The target is a DNA-binding protein from Bacillales, or possibly one domain of it. Its sequence is: MANGTIIIPGMGDQTDADKISRALHDTWGIRSAEVALDRKEAVVAYDELAASMRDFQQAVLDLGFEIKTGDGESIESFHDWHLEDK

The site comprises two helices and the loops beside them. The starting design is a 92-residue helical minibinder: SRELREVLEELYGMAEFLIEVAERTGMSEDVIISLERMRNRIQEVLADPSPENRTLLRVATRRHRRGLPAVPLSGGELEEAERVYERAIRLL

In silico complex, binder last:
Amino acid sequence: MANGTIIIPGMGDQTDADKISRALHDTWGIRSAEVALDRKEAVVAYDELAASMRDFQQAVLDLGFEIKTGDGESIESFHDWHLEDK
Amino acid sequence: SRELREVLEELYGMAEFLIEVAERTGMSEDVIISLERMRNRIQEVLADPSPENRTLLRVATRRHRRGLPAVPLSGGELEEAERVYERAIRLL
């Protein structure tokens, strides 16, 4: 189980956000996607045995939006690293 | 168009076959749900082939095509699935 963030500066309105959300949810291996119009971001949770962040990034690119990598972290880094307080 | 409808019906049948294989072979729930979503999106485009719906399905089909080798298919089945997906991508 992995998480990652995609920054999408060109997401201008809710119509864009809805298309992005749908494309992410329709990508092989997705578990959940949260698209935040106000932050111009999408956060995905996914099956890392079936997919990588590249698959979700490409789905957004295929819609015609440019992207910037978010934090660049995998779910293993996110889960253990973000929760790495021990 | 009639060609698009025929391709989408073929893609739908392939999605149903892939769901059956994924369930029978115990693939992850996330993959099975992804395939079920794909099947549902194909139905949506069959009912309403608007340019936006076609674009969204084309993107989804590209993402799913990359996942096909992970499904435990015979070589002939994989070749057929890839042909069906590729034809759909070209016509969508």

Binder helices 2 and 3 face a target surface where the loop residues T27, W28 and G29 lie among charged side chains, including R22, D26, R31, D47 and D62. All structures and outcomes here are computed, not measured, with each change judged from a modelled interface. Each round alters the parent, meaning the best design so far, and substitutions carry forward only when they improve on it.

Round 1 makes the substitutions E44→D + N53→P + R63→N + L68→I. Binder E44 forms a salt bridge with target R22, while binder R63 pairs with target D62 and lies against T27, Q58 and A59. Binder N53 and L68 only graze target R22 and W28, respectively. Predicted affinity decreases sharply, and no reliable binding arrangement emerges. Proline may disturb helix 3, and the shorter side chains may miss their partners, but these effects cannot be separated.

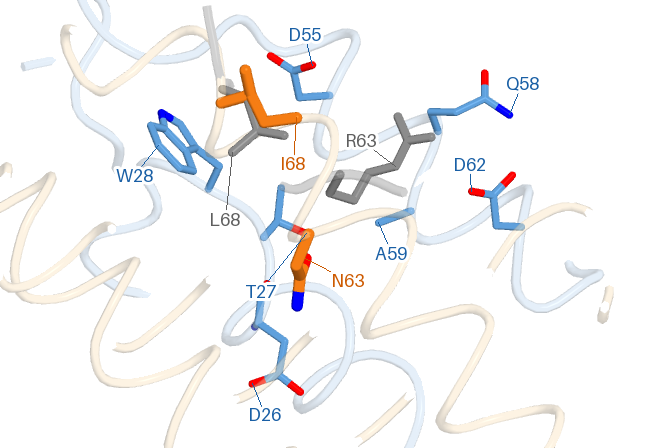
R63→N and L68→I near target T27, W28 and D62, with old side chains gray, new ones orange and target residues blue. These views use one predicted model apiece and draw its polar contacts as dashes; only those that persist from model to model count as bonds in the text.

Round 2 tries S34→G + E44→Q + E52→D + N53→F. Binder S34 rests on target W28 and hydrogen-bonds to the G29 backbone. Binder E44 and N53 meet target R22, and binder E52 touches target K19. The set is predicted to weaken binding greatly, leaving the binder's placement uncertain. A flexible glycine in helix 2 and the lost charge at position 44 are both plausible causes.

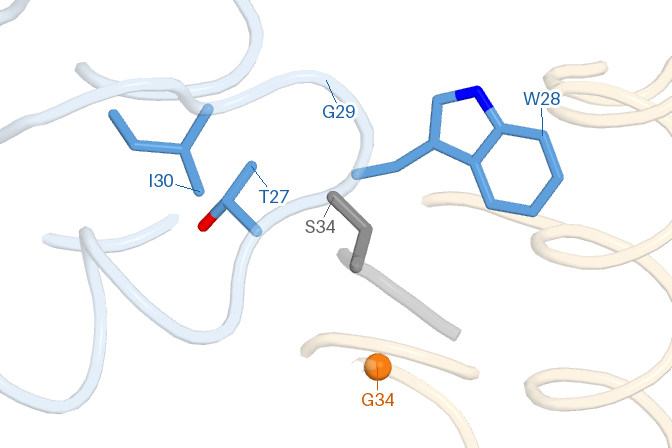
S34→G beside target T27, W28, G29 and I30.

Round 3 combines D30→A + N40→D + A47→R + R63→Q. Binder D30 pairs with target R31 but sits near the like-charged D47. Binder R63 bridges to target D62, while binder N40 and A47 make no lasting contact. Predicted affinity is essentially unchanged, so the parent stays. Binder A30 now touches target G29 and R31, and binder Q63 keeps only target T27. Binder L56, R62 and R66 gain contacts with target A23, D80 and H82, respectively, which may offset the lost salt bridges.

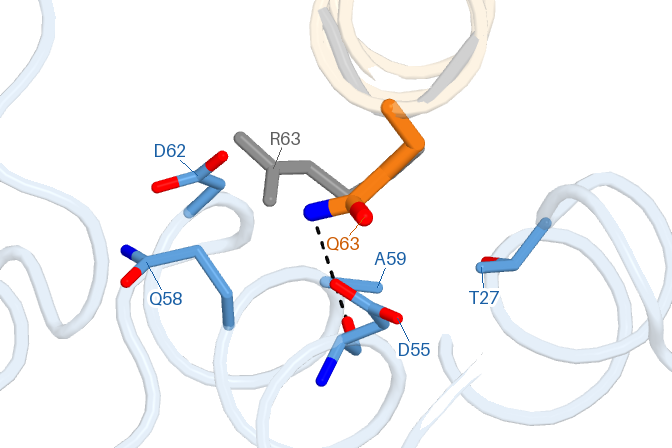
R63→Q with target T27, Q58, A59 and D62.

Round 4 introduces S28→Y + R41→Q + E44→R + V71→G. In the parent, S28 hydrogen-bonds to target D47, R41 pairs with target D26, E44 pairs with target R22, and V71 lies against target W28. A large loss of predicted affinity follows, with no dependable model of the complex. Arginine at position 44 could repel target R22, and glycine gives up nonpolar contact with target W28, though neither is tested alone.

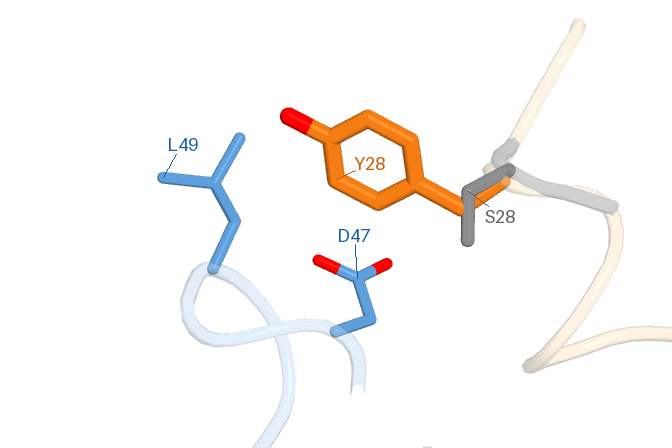
S28→Y near target D47 and L49.

Round 5 tests H64→V. This binder histidine hydrogen-bonds to the backbone of target D26 and leans on target W28. Valine is predicted to weaken binding severely, and the binder can no longer be placed with confidence. It has neither a ring nor a hydrogen-bonding side chain, which suggests that nonpolar bulk alone cannot do the histidine's job.

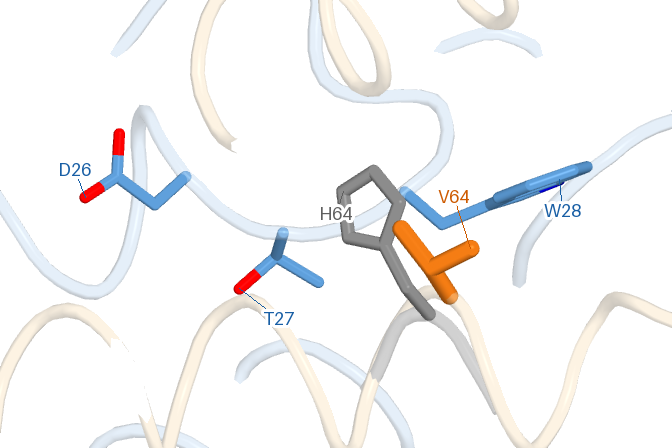
H64→V beside target D26, T27 and W28.

Round 6 makes V59→A, at a helix 3 position that sits against target A59 and D62. Predicted affinity falls steeply, and the complex becomes ill defined. Since alanine suits helices well, the likelier cause is lost packing against the target helix.

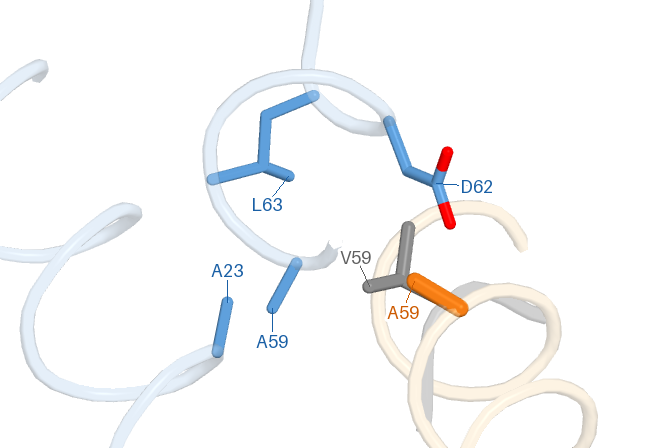
V59→A among target A23, A59, D62 and L63.

Round 7 brings together D30→K + V31→E + A60→Q + R63→L. Binder D30 and R63 form salt bridges with target R31 and D62, respectively. Binder V31 contacts target W28, and binder A60 brushes target D26. Binding is predicted to be far weaker, with no settled arrangement. Lysine may repel target R31, and glutamate would put a charge against the tryptophan, but the blame cannot be assigned.

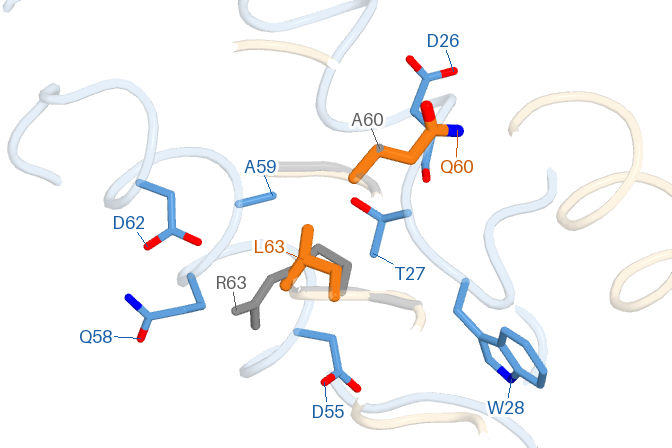
R63→L and A60→Q near target D26, T27, A59 and D62.

Round 8 changes the binder valine beside target W28 on its own, with V31→S. The result is a large decrease in predicted affinity and no trustworthy placement. The broad indole ring probably needs a nonpolar neighbor here, a role that neither serine nor the earlier glutamate can fill.

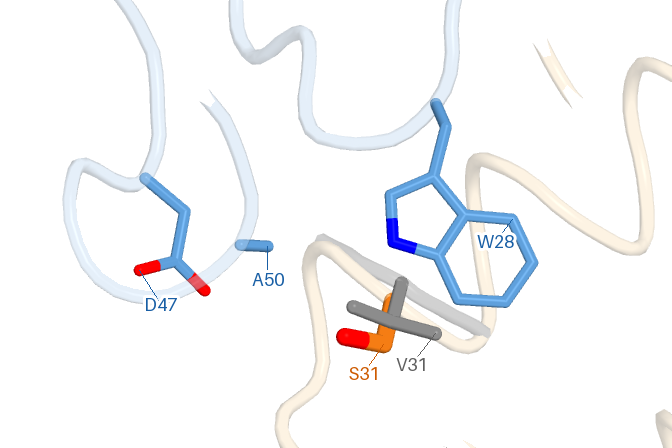
V31→S with target W28, D47 and A50.

Round 9 applies R24→K + R41→Q + L56→R + H64→K. Binder R24 has no stable partner on the target, R41 pairs with target D26, L56 lies along target R22, and H64 engages target D26 and W28. These substitutions are predicted to weaken binding greatly, and their contacts cannot be modelled reliably. Losing the histidine may be enough, as round 5 suggests, and arginine at position 56 could also repel target R22.

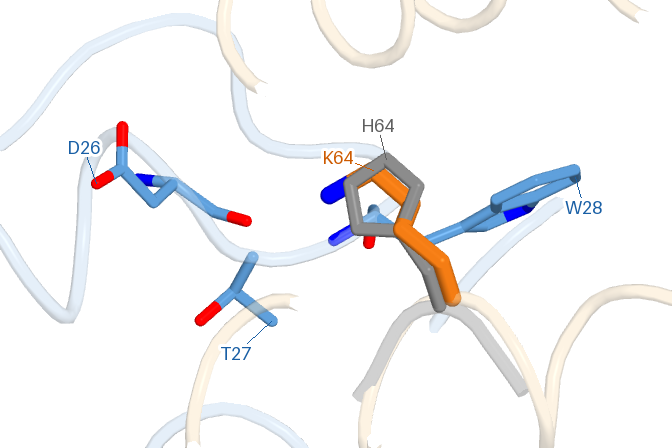
H64→K beside target D26, T27 and W28.

Round 10 tests A60→P, where the binder alanine just reaches target D26. Predicted affinity drops far below the parent's, without a clear binding mode. Proline lacks the amide hydrogen needed within a helix, so it probably distorts helix 3 between binder V59 and H64.

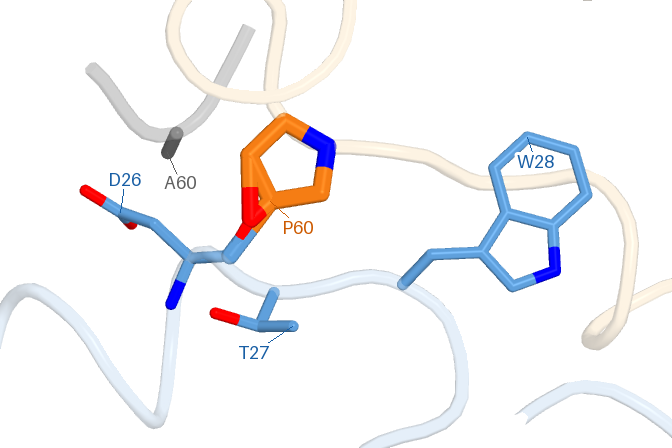
A60→P near target D26, T27 and W28.

Round 11 makes D30→S + R41→E + V59→T + R63→E. Binder D30, R41 and R63 pair with target R31, D26 and D62, respectively, and binder V59 touches target A59 and D62. Much weaker binding is predicted, and the geometry is uncertain. Both new glutamates would face target aspartates, making repulsion a reasonable explanation, although the polar threonine may contribute.

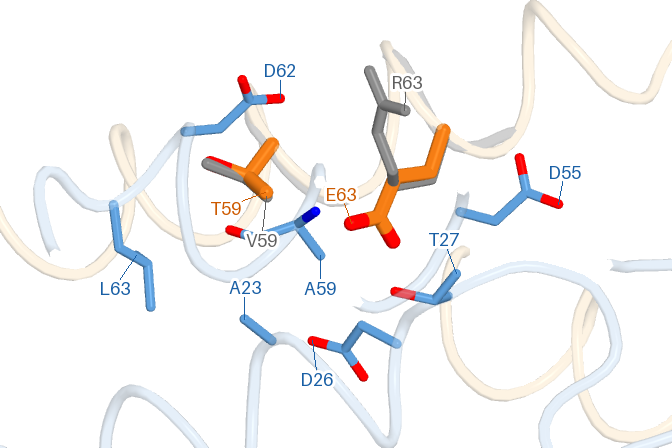
R63→E and V59→T near target T27, A59, D62 and L63.

Round 12 tries L56→F, replacing the binder leucine that lies along target R22. Predicted affinity decreases sharply, and no convincing complex forms in the model. Phenylalanine is also hydrophobic, so the difficulty is probably shape: its larger, rigid ring may not fit against the target helix.

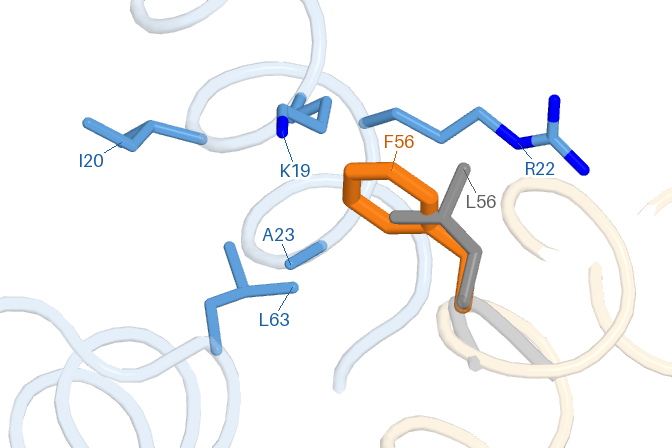
L56→F among target K19, R22, A23 and L63.

Round 13 introduces A70→Q at the end of binder helix 3, where alanine makes no consistent target contact. The substitution is predicted to strengthen binding, and this variant becomes the parent. Binder Q70 lies against target W28 and A50, hydrogen-bonding to the tryptophan and to the alanine's backbone. Its length and terminal amide apparently reach partners that a methyl group cannot.

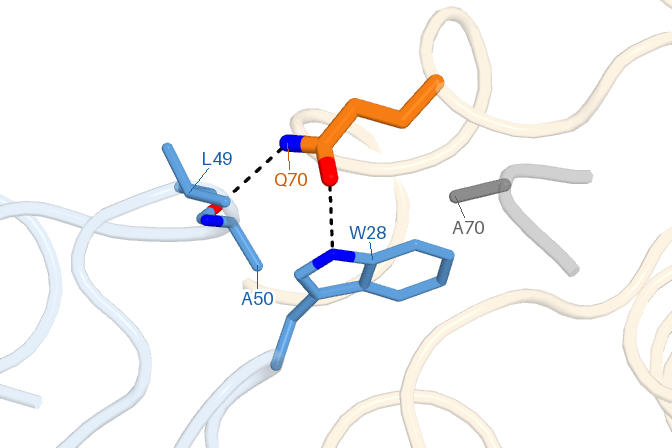
A70→Q with target W28, L49 and A50.

Round 14 adds D30→A + S34→P + R63→S + V84→I. Binder D30 lies by target R31 and D47, binder S34 bonds to the target G29 backbone, and binder R63 spans target T27, Q58, A59 and D62. Binder V84, in helix 4, has no regular target contact. Predicted affinity increases, and all four substitutions join Q70 in the new parent.

Binder A30 now makes a backbone-to-backbone hydrogen bond with target G29, and binder P34 fits against target T27 and W28. Binder S63 touches target T27 and bonds to the W28 backbone. Binder L56, V59 and A60 gain packing with target A23, L63 and D26, respectively, while binder R65 loses a salt bridge to target D85. Smaller side chains at 30 and 63 may let the target loop settle closer, and alanine removes the like charge near target D47. No single substitution can be credited.

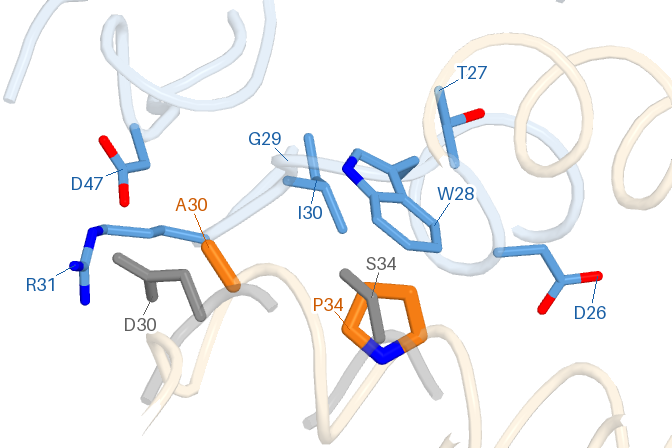
D30→A and S34→P along target T27, W28, G29, R31 and D47.

Round 15 tests R41→Y, at the binder arginine that pairs with target D26. Predicted binding holds about level, and the parent is retained. The tyrosine rests on target R22 instead, while binder L56, A60 and R62 lose packing with target A23, D26 and D62, respectively. The ring's new contact may roughly repay these losses.

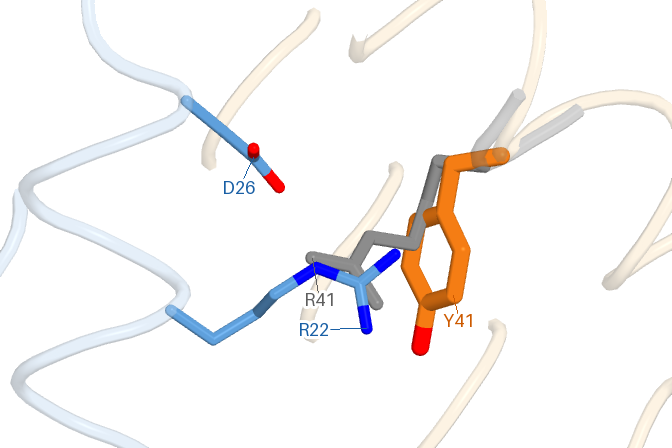
R41→Y near target R22 and D26.

Round 16 makes R66→H. In the current parent, R66 forms a salt bridge with target D55 and both touches and hydrogen-bonds to target H82. There is little change in predicted affinity, so the substitution is not kept. The histidine holds no persistent target contact, and the contacts do not explain why that costs so little.

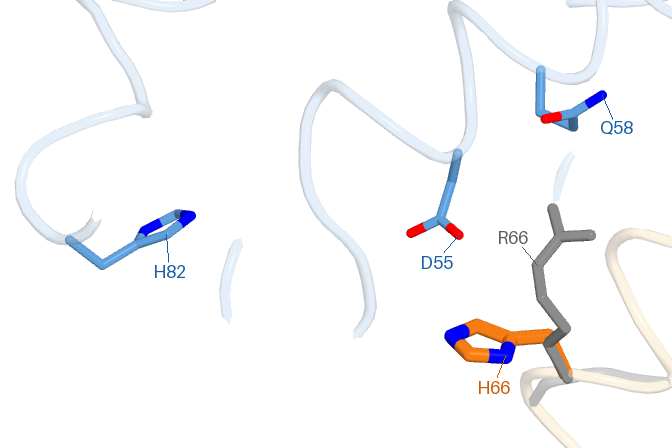
R66→H with target D55, Q58 and H82.

Round 17 tries A60→K, where the binder alanine now sits against target D26. Lysine is predicted to weaken binding, and the parent stands. It gains a salt bridge with target D26 and a hydrogen bond to that residue's backbone, yet binder P34, R37 and V59 lose packing with target W28, H25 and L63, respectively. The long side chain seems to win local interactions at the expense of the wider fit.

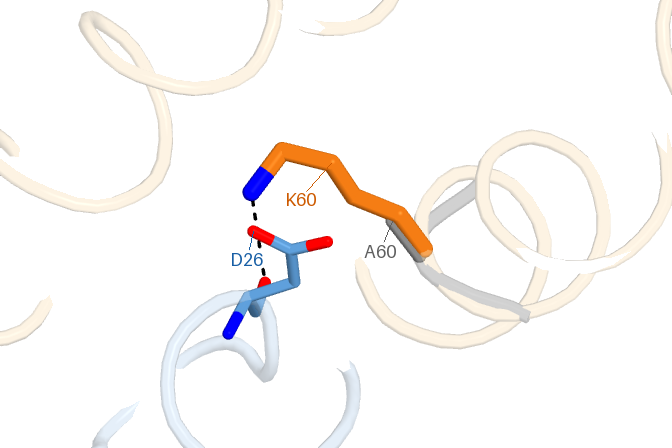
A60→K beside target D26.

The best design is the one from round 14, carrying D30→A + S34→P + R63→S + A70→Q + V84→I. Its interface is modelled with confidence, and its predicted affinity is far above that of the start. Its sequence is: SRELREVLEELYGMAEFLIEVAERTGMSEAVIIPLERMRNRIQEVLADPSPENRTLLRVATRSHRRGLPQVPLSGGELEEAERIYERAIRLL

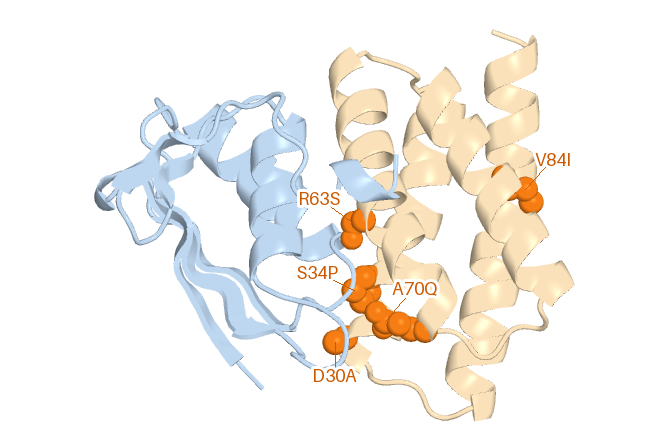
The whole final complex, with the target pale blue, the binder pale orange and side chains that differ from the start as orange spheres.

The predictions favor a binder that surrounds target W28 and hydrogen-bonds to the nearby backbone. Binder V31, P34, L35 and V71 supply nonpolar surface for the tryptophan, while H64 and Q70 combine packing with hydrogen bonds. Single substitutions support valine at 31, histidine at 64 and glutamine at 70 most directly. The compact A30, P34 and S63 are favored as a group. Against the target helices, the preferred binder residues are the aliphatic L56 and V59, with a small alanine at 60.

Salt bridges appear more negotiable, since those from binder positions 30, 41, 63 and 66 are each given up in some variant without a predicted penalty. The predictions argue against a polar residue at binder position 31, replacing H64, shrinking V59, phenylalanine at 56, and proline or a long side chain at 60. Placing like charges opposite target R22, D26, R31 or D62 also looks unfavorable, although that evidence comes only from combined substitutions.